# Stepwise mutations in a two-helix minibinder against an antidote protein

The target is a putative addiction module antidote protein from Alphaproteobacteria, and the sequence shown may be only one domain of it.

Target sequence: MTIELTRFDAATYLTQPEDQAQLLAAAVESGDPHIVAKAIGIVARAHGMTELARETGMKRQQLYRALGPDGNPTLETMLKVLPALGLRMRIEAAA

The binder is a 94-residue minibinder that meets the target with two helices.

Starting binder sequence: DEEEIEELARMNEMLRQIMKAIIRKLHEARRRLKEAEEAEEDGEEGDEEGEERRRLEEEIKDLLGRILVVDVLMDAIWAEFERLQEEEERRRRQ

Folding the sequences together gives this model.
């Protein structure tokens, strides 16, 4: 008997810039770099991994590793990737 | 083993439905938030509208956090599915 699993990709549904920015903000609040990598990975897949690699000058394998389930993207990776995704990092004072 | 794969498939489908419900709620909350923001720009903000805007902002934050958690769980199910499929293929080759 053959069971078929369909892989769900949240990227299909999170295409609006406001949702993408707030997804990343939520991930950063978690304090877990793997959650941050997952959130960036969702946004990157919505953008297109091949296009992102071309725009950043990074190899696709490097991006998949950094943004995959066990990823811990470096600050350099984030600074290259976020602008290519149309996102800007802003630091605010804690209330 | 076949029973385990069937259980993973059922869990995956349940999580897919949960994710779809969360995304629907997210889009509705986002729509309502935009309406509240437009009313604020028109100078119509009252105490009740301010509370609704804050509630929507908190709801959106919560929904996005839930999306991340569900996505982690779905990745775990997929990884276990692949592991079991490799085991089953090895058995069939013997």

Every structure and every verdict below was computed by a structure prediction model, not measured, so real binding remains unknown.

In the starting model, helix 1 of the binder ran along the target's early loop. Binder I5 and E6 met target I3, N12 met L5, and M19 and I23 met F8, with I23 also reaching Y13. Further along, binder R30 paired its positive charge with target D19. Helix 2 supplied L64 and L68, which sat on a greasy patch around target L23, A26 and A27. It also supplied D71 and D75, whose negative charges faced target K38, and W78 and F81, which returned to L5. Each step below tested mutations on the incumbent, the best design so far.

1. The first step was M19→W/F81→M. In the incumbent, binder M19 packed against target F8 from helix 1, and F81 covered target L5 from helix 2. The pair was predicted to be strongly harmful, and the incumbent stayed. The model could not place this variant with confidence, so its new contacts cannot be read. One possible reason is size: tryptophan is much bulkier than methionine and may not have fitted beside F8. The two changes were not separated.

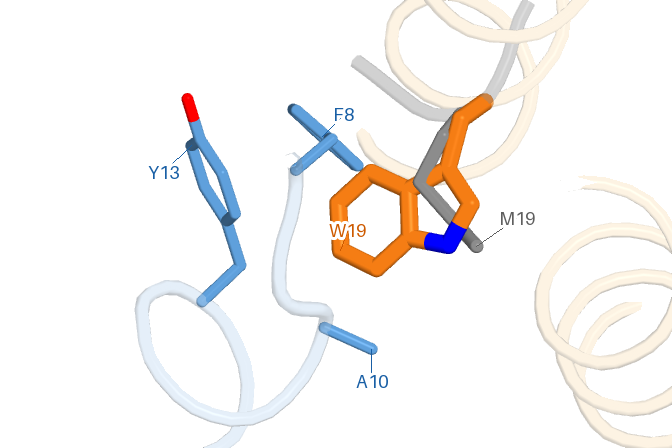
Binder M19→W near target F8, A10 and Y13, with the old side chain in gray, the new one in orange and the target residues in blue. The close-ups each come from a single predicted structure, whose polar contacts are dashed; the text counts only contacts that most of the models share.

2. Next came I23→F/R30→Y. Binder I23 nestled against target F8 and Y13, while R30 lay along E18, formed a salt bridge with D19 and hydrogen-bonded to Q22. This double mutation was expected to reduce affinity greatly, so the incumbent was kept. Again the model gave no trustworthy placement. Tyrosine carries no positive charge to pair with D19, which may have contributed, but the enlarged side chain at 23 could equally be to blame.

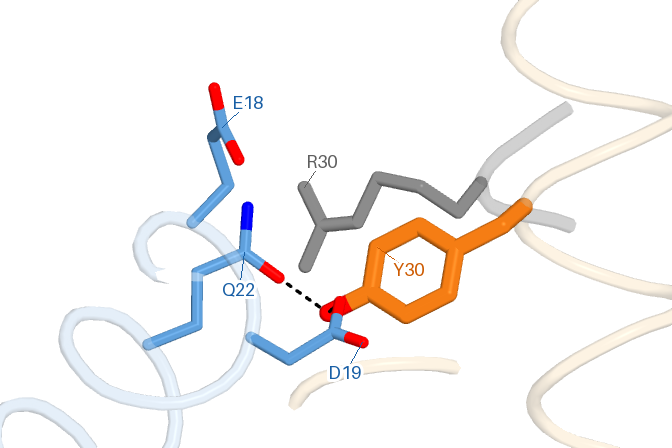
Binder R30→Y beside target E18, D19 and Q22.

3. Step three tested I60→K/I67→H, both on helix 2. Binder I60 made only slight contact with target Q22, whereas I67 packed on L14. The model judged the pair severely deleterious, and the incumbent was unchanged. No reliable interface was predicted. Since I67 faced a greasy leucine, the more polar histidine was probably a poor substitute, though the added lysine cannot be excluded.

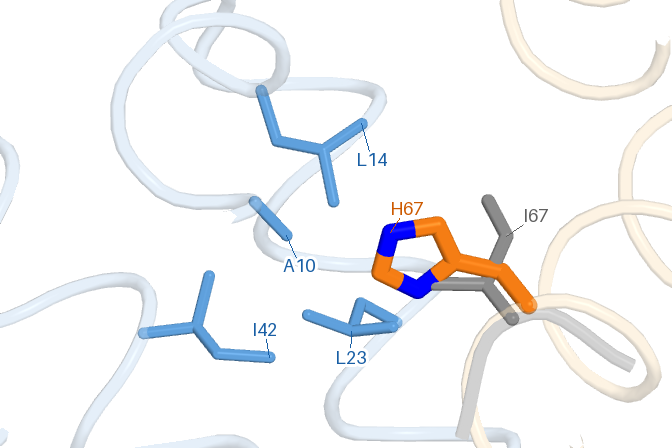
Binder I67→H near target A10, L14, L23 and I42.

4. N12→F/R30→G followed, on helix 1. Binder N12 touched target L5 and used its side chain to hydrogen-bond to the backbone of T6; R30 still held its contacts with E18, D19 and Q22. The combination was predicted to be harmful, though less drastically than the earlier ones, and it was not carried forward. F12 packed on L5, R7 and F8, and binder R16 gained a hydrogen bond to the T6 backbone. G30, however, had no steady contact with the target, and binder I67 lost L14. Glycine has no side chain with which to replace arginine's charge, so the loss at 30 probably outweighed the gains near 12.

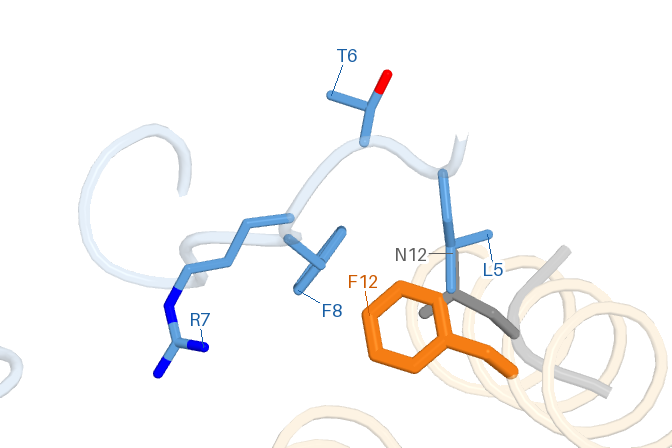
Binder N12→F near target L5, T6, R7 and F8.

5. The fifth step was E6→R/W78→Y. Binder E6 rested on target I3, and W78 lay across L5 and R7. Here the pair was expected to enhance affinity, and it became the new incumbent. Both new residues kept the same target partners: R6 stayed on I3, and Y78 on L5 and R7. The contacts therefore do not explain the gain, nor do they show which mutation produced it.

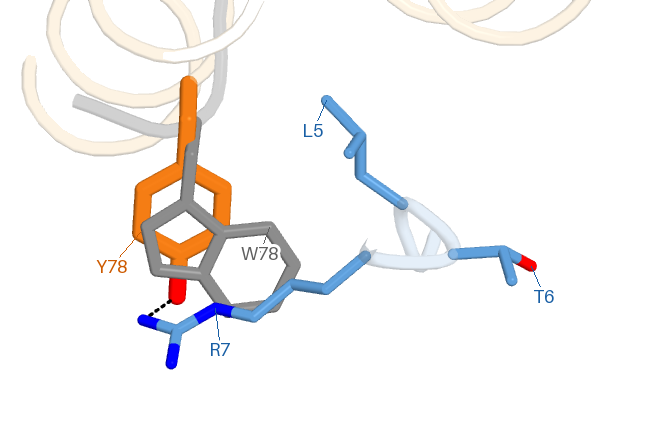
Binder W78→Y near target L5, T6 and R7.

6. On this new incumbent, L26→F/D71→N/F81→M was tried. Binder L26 only grazed target L14 and D19. D71 packed on K38 and formed a salt bridge with it, and F81 covered I3, E4 and L5. The triple mutation was predicted to be highly deleterious, so the incumbent remained. F26 did pack on L14 and D19, but N71 left K38 for F8 and the backbone of A10, and M81 kept only L5. Binder N12 also lost its hydrogen bond to T6. Asparagine is neutral and cannot form a salt bridge with lysine, a likely part of the harm, though the three changes were not isolated.

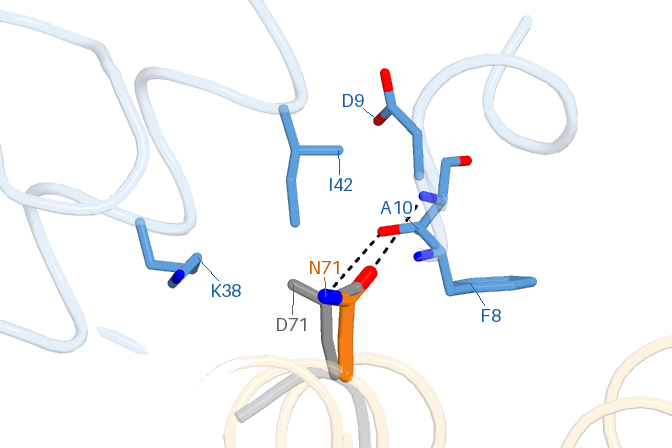
Binder D71→N near target F8, D9, A10, K38 and I42.

7. L64→Q/R92→K came next. Binder L64 packed on target Q22 and L23, while R92 barely met M1. Affinity was expected to fall sharply, and the incumbent stood. Yet Q64 kept Q22 and L23 and added a hydrogen bond to the backbone of D19, while K92 lost its slight contact. More contacts did not mean a better prediction. Perhaps the polar glutamine suited the greasy side of L23 less well than leucine had.

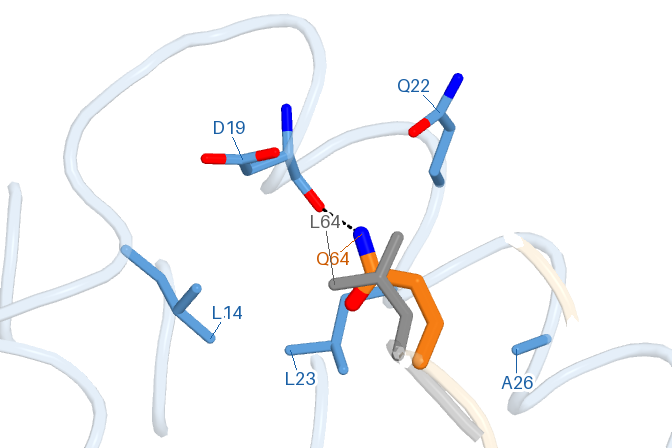
Binder L64→Q near target L14, D19, Q22, L23 and A26.

8. The eighth step combined A9→R/I23→V on helix 1. Binder A9 brushed target I3, and I23 packed on F8 and Y13. The result was predicted to be strongly harmful, leaving the incumbent in place. R9 reached I3 and L5, but V23 kept Y13 and lost F8. Valine is smaller than isoleucine, which may account for the lost contact. Whether that or the new arginine did more damage is unresolved.

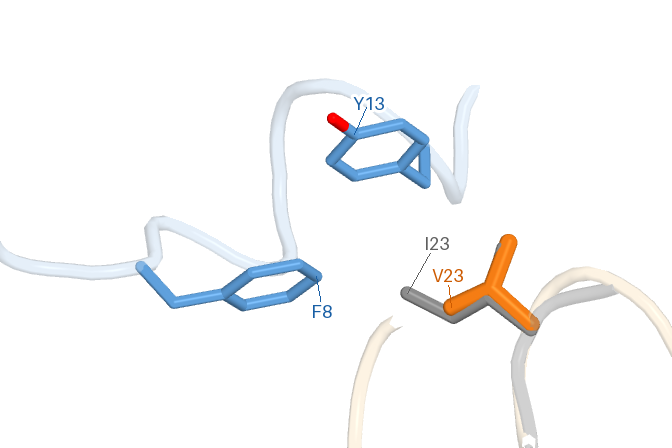
Binder I23→V beside target F8 and Y13.

9. R6→K/K61→M was then tested. Binder R6 sat on target I3, and K61 held a salt bridge with E29. This pair was predicted to be neutral, and the incumbent was retained. K6 stayed on I3 and kept the positive charge. M61 gave up the salt bridge but packed on A25 and A26, so new greasy contact may have compensated for the lost charge pairing.

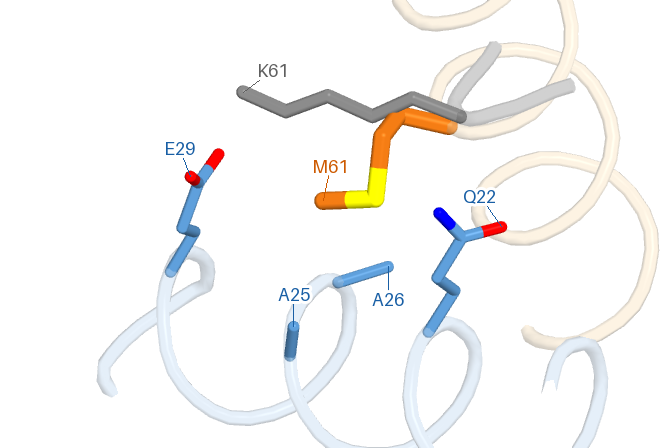
Binder K61→M near target Q22, A25, A26 and E29.

10. In I5→F/L26→F, two binder side chains on helix 1 became aromatic. I5 had packed on target I3, and L26 had only skimmed L14 and D19. The model called the change harmless but no improvement, so the incumbent stayed. F5 reached M1 and I3, F26 packed on L14 and D19, and binder Y78 gained a hydrogen bond to the backbone of F8. Against this, binder I67 lost L14, L68 lost A26, and Q85 lost a hydrogen bond to the backbone of I3. The larger side chains may have bought contact in one place at the cost of another.

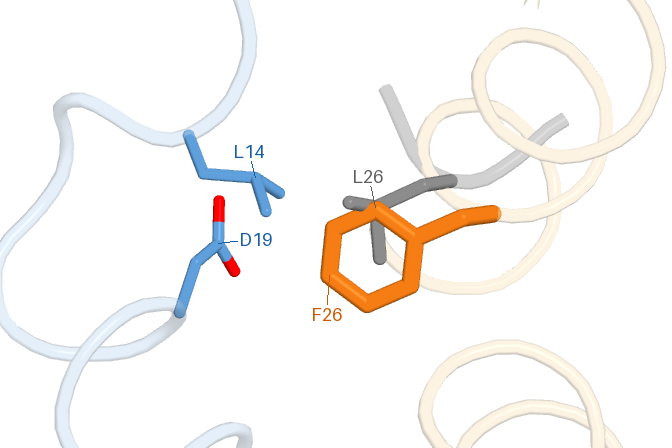
Binder L26→F beside target L14 and D19.

11. Step eleven was I5→V/R30→Y/F81→V. Binder I5 packed on target I3; R30 engaged E18, D19 and Q22, including the salt bridge with D19; F81 covered I3, E4 and L5. A large loss of affinity was expected, and the incumbent was kept. V5 held I3, but V81 kept only L5. Y30 packed on and hydrogen-bonded to D19 and Q22, but lost E18 and the salt bridge. A neutral tyrosine cannot replace arginine's charge, which may be part of the reason, as may the smaller side chain at 81.

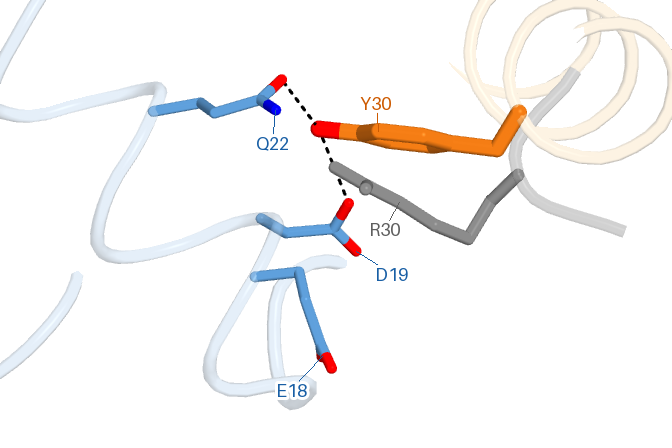
Binder R30→Y near target E18, D19 and Q22.

12. L68→G/D75→S altered helix 2. Binder L68 packed on target L23, A26, A27 and A39, and D75 formed a salt bridge with K38. The pair was predicted to be severely harmful and was not carried forward. The variant had no dependable predicted placement. Glycine would leave leucine's space on the greasy patch empty, a plausible cause, but serine also removed a charge that had faced K38.

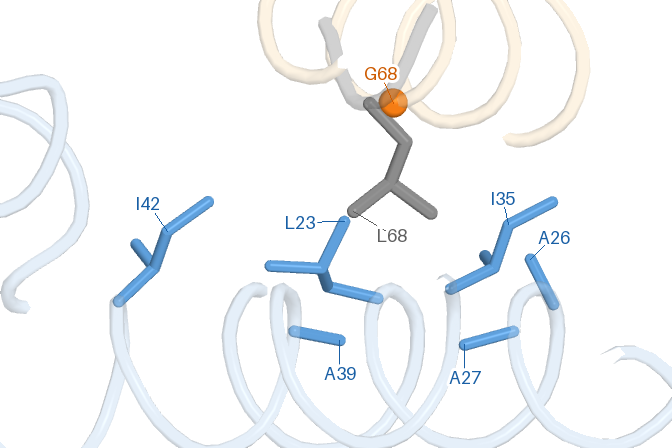
Binder L68→G near target L23, A26, A27, I35, A39 and I42.

13. Next was I5→A/K20→L. Binder I5 packed on target I3, and K20 hardly reached F8. Together the mutations were predicted to be beneficial, and this variant became the incumbent. A5 kept only a slight touch on I3, while L20 packed on F8 and Y13. Binder L68 also gained K38, and Y78 gained a hydrogen bond to the F8 backbone. Greasy leucine suits the aromatic pair better than charged lysine, so position 20 is the likelier source of the gain, though no variant isolated it.

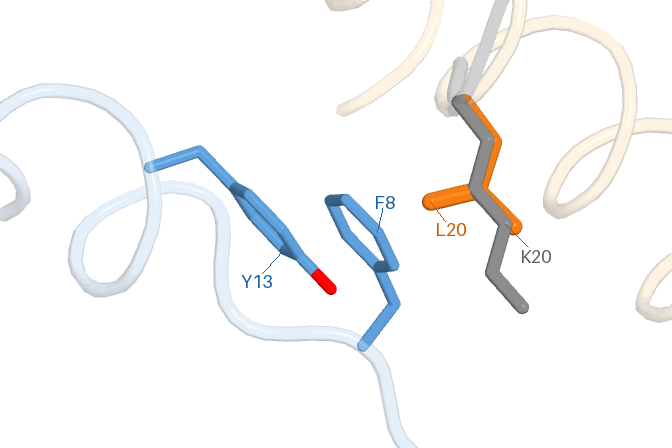
Binder K20→L beside target F8 and Y13.

14. The following step, L20→D/M74→Y, revisited that position. Binder L20 now packed on target F8 and Y13, and M74 packed on F8 from helix 2. The change was expected to reduce affinity greatly, so the incumbent stayed. D20 barely met Y13, and binder I23 lost F8. Y74 hydrogen-bonded to the backbones of T6 and F8 and packed on R7 and F8. Those added contacts did not rescue the design, perhaps because a charged aspartate is poorly suited to an aromatic surface.

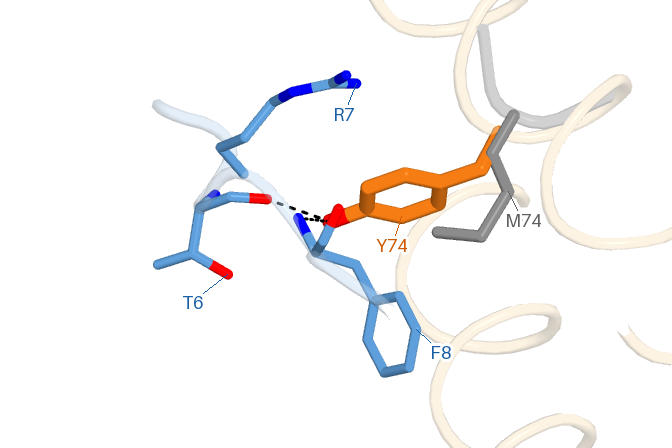
Binder M74→Y near target T6, R7 and F8.

15. A9→V/L26→A/L64→M was a triple mutation. Binder A9 lightly touched target I3, E4 and L5; L26 grazed L14 and D19; L64 packed on Q22 and L23. The trio was predicted to be helpful and became the incumbent. V9 packed on L5, and M64 kept its partners and added D19, while A26 had no steady contact. Binder I60 now packed on Q22, and the backbone of D71 hydrogen-bonded to R7. The modest greasy additions at 9 and 64 may have helped, but credit cannot be divided.

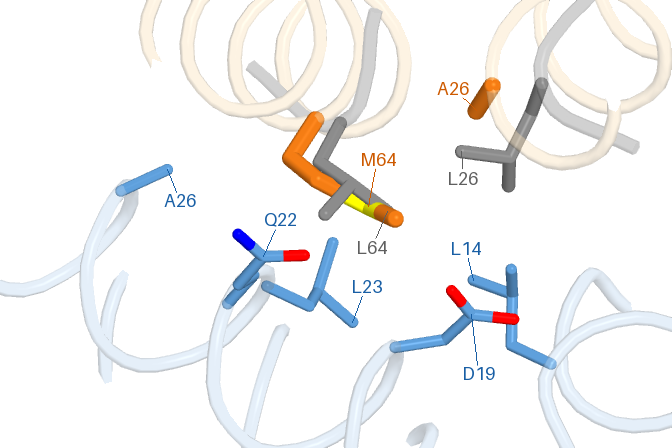
Binder L64→M and L26→A near target L14, D19, Q22, L23 and A26.

16. M74→L/Q85→M was tried on that design. Binder M74 packed on target F8, and Q85 had no steady partner. The outcome was predicted to be neutral, with the incumbent unchanged. L74 still packed on F8, and M85 barely touched M1 and I3. Binder R30 lost its hydrogen bond to the E18 backbone, and D71 lost its backbone bond to R7. Leucine and methionine are both greasy and similar in size, which fits the small effect.

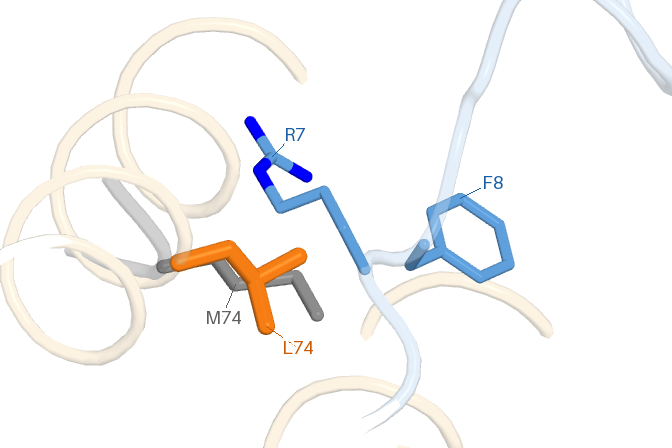
Binder M74→L beside target R7 and F8.

17. The last step was R16→E/L68→I. Binder R16 packed on target F8, and L68 spread over L23, A26, A27, I35, K38 and A39. The pair was predicted to be deleterious, and the incumbent was retained. E16 stayed on F8, but I68 lost A26 and A39. Elsewhere, binder N12 and H27 lost hydrogen bonds to the backbones of T6 and Y13. Isoleucine's different shape may have covered the patch less completely, though the charge reversal at 16 was not tested alone.

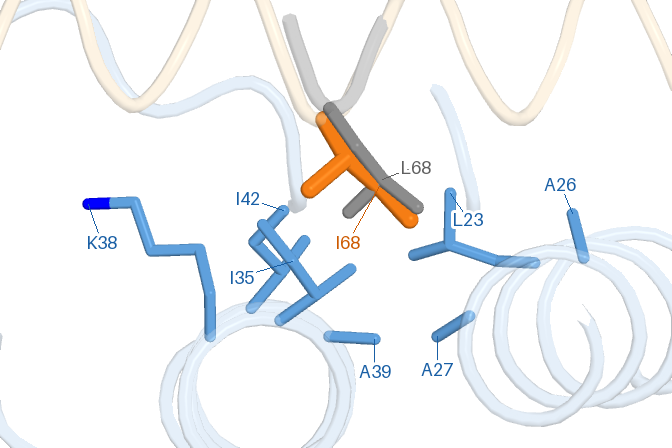
Binder L68→I near target L23, A26, A27, I35, K38, A39 and I42.

The best design was therefore the one from step 15, carrying I5→A, E6→R, A9→V, K20→L, L26→A, L64→M and W78→Y. It was predicted to bind far better than the starting design.

Final binder sequence: DEEEARELVRMNEMLRQIMLAIIRKAHEARRRLKEAEEAEEDGEEGDEEGEERRRLEEEIKDLMGRILVVDVLMDAIYAEFERLQEEEERRRRQ

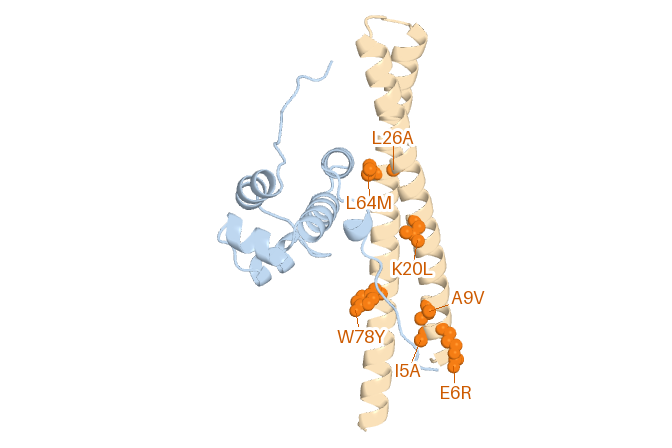
The whole final complex, with the target in pale blue, the binder in pale orange and the side chains that differ from the start as orange spheres.

**What this target wants from a binder**

The predictions favor greasy side chains facing target F8 and Y13. Leucine at binder position 20 and isoleucine at 23 filled this role. Aspartate at 20, and phenylalanine or valine at 23, appeared only in strongly harmful combinations. At 74, methionine and leucine seemed interchangeable, while tyrosine came with a large loss.

On the patch around target L23, A26 and A27, the predictions favor leucine at 68, where glycine and isoleucine both came with losses. At 64, leucine or methionine looks better than glutamine.

Charge matters at the edges. Arginine at 30 faces target D19, and every variant that replaced it, with tyrosine twice and glycine once, was predicted to be harmful. Aspartates at 71 and 75 face K38, and their neutral replacements also accompanied large losses. The salt bridge from K61 to E29 seems less essential, since methionine there was tolerated.

Near target I3 and L5, phenylalanine at 81 looks worth keeping, while position 5 tolerated several sizes. Valine at 9 and tyrosine at 78 belonged to improved designs, though neither was isolated.

What to avoid, on this evidence, is polarity or charge against the greasy surfaces, loss of the charges facing D19 and K38, and trust in contact gains alone. Most mutations came in groups, so these remain leanings, not proofs.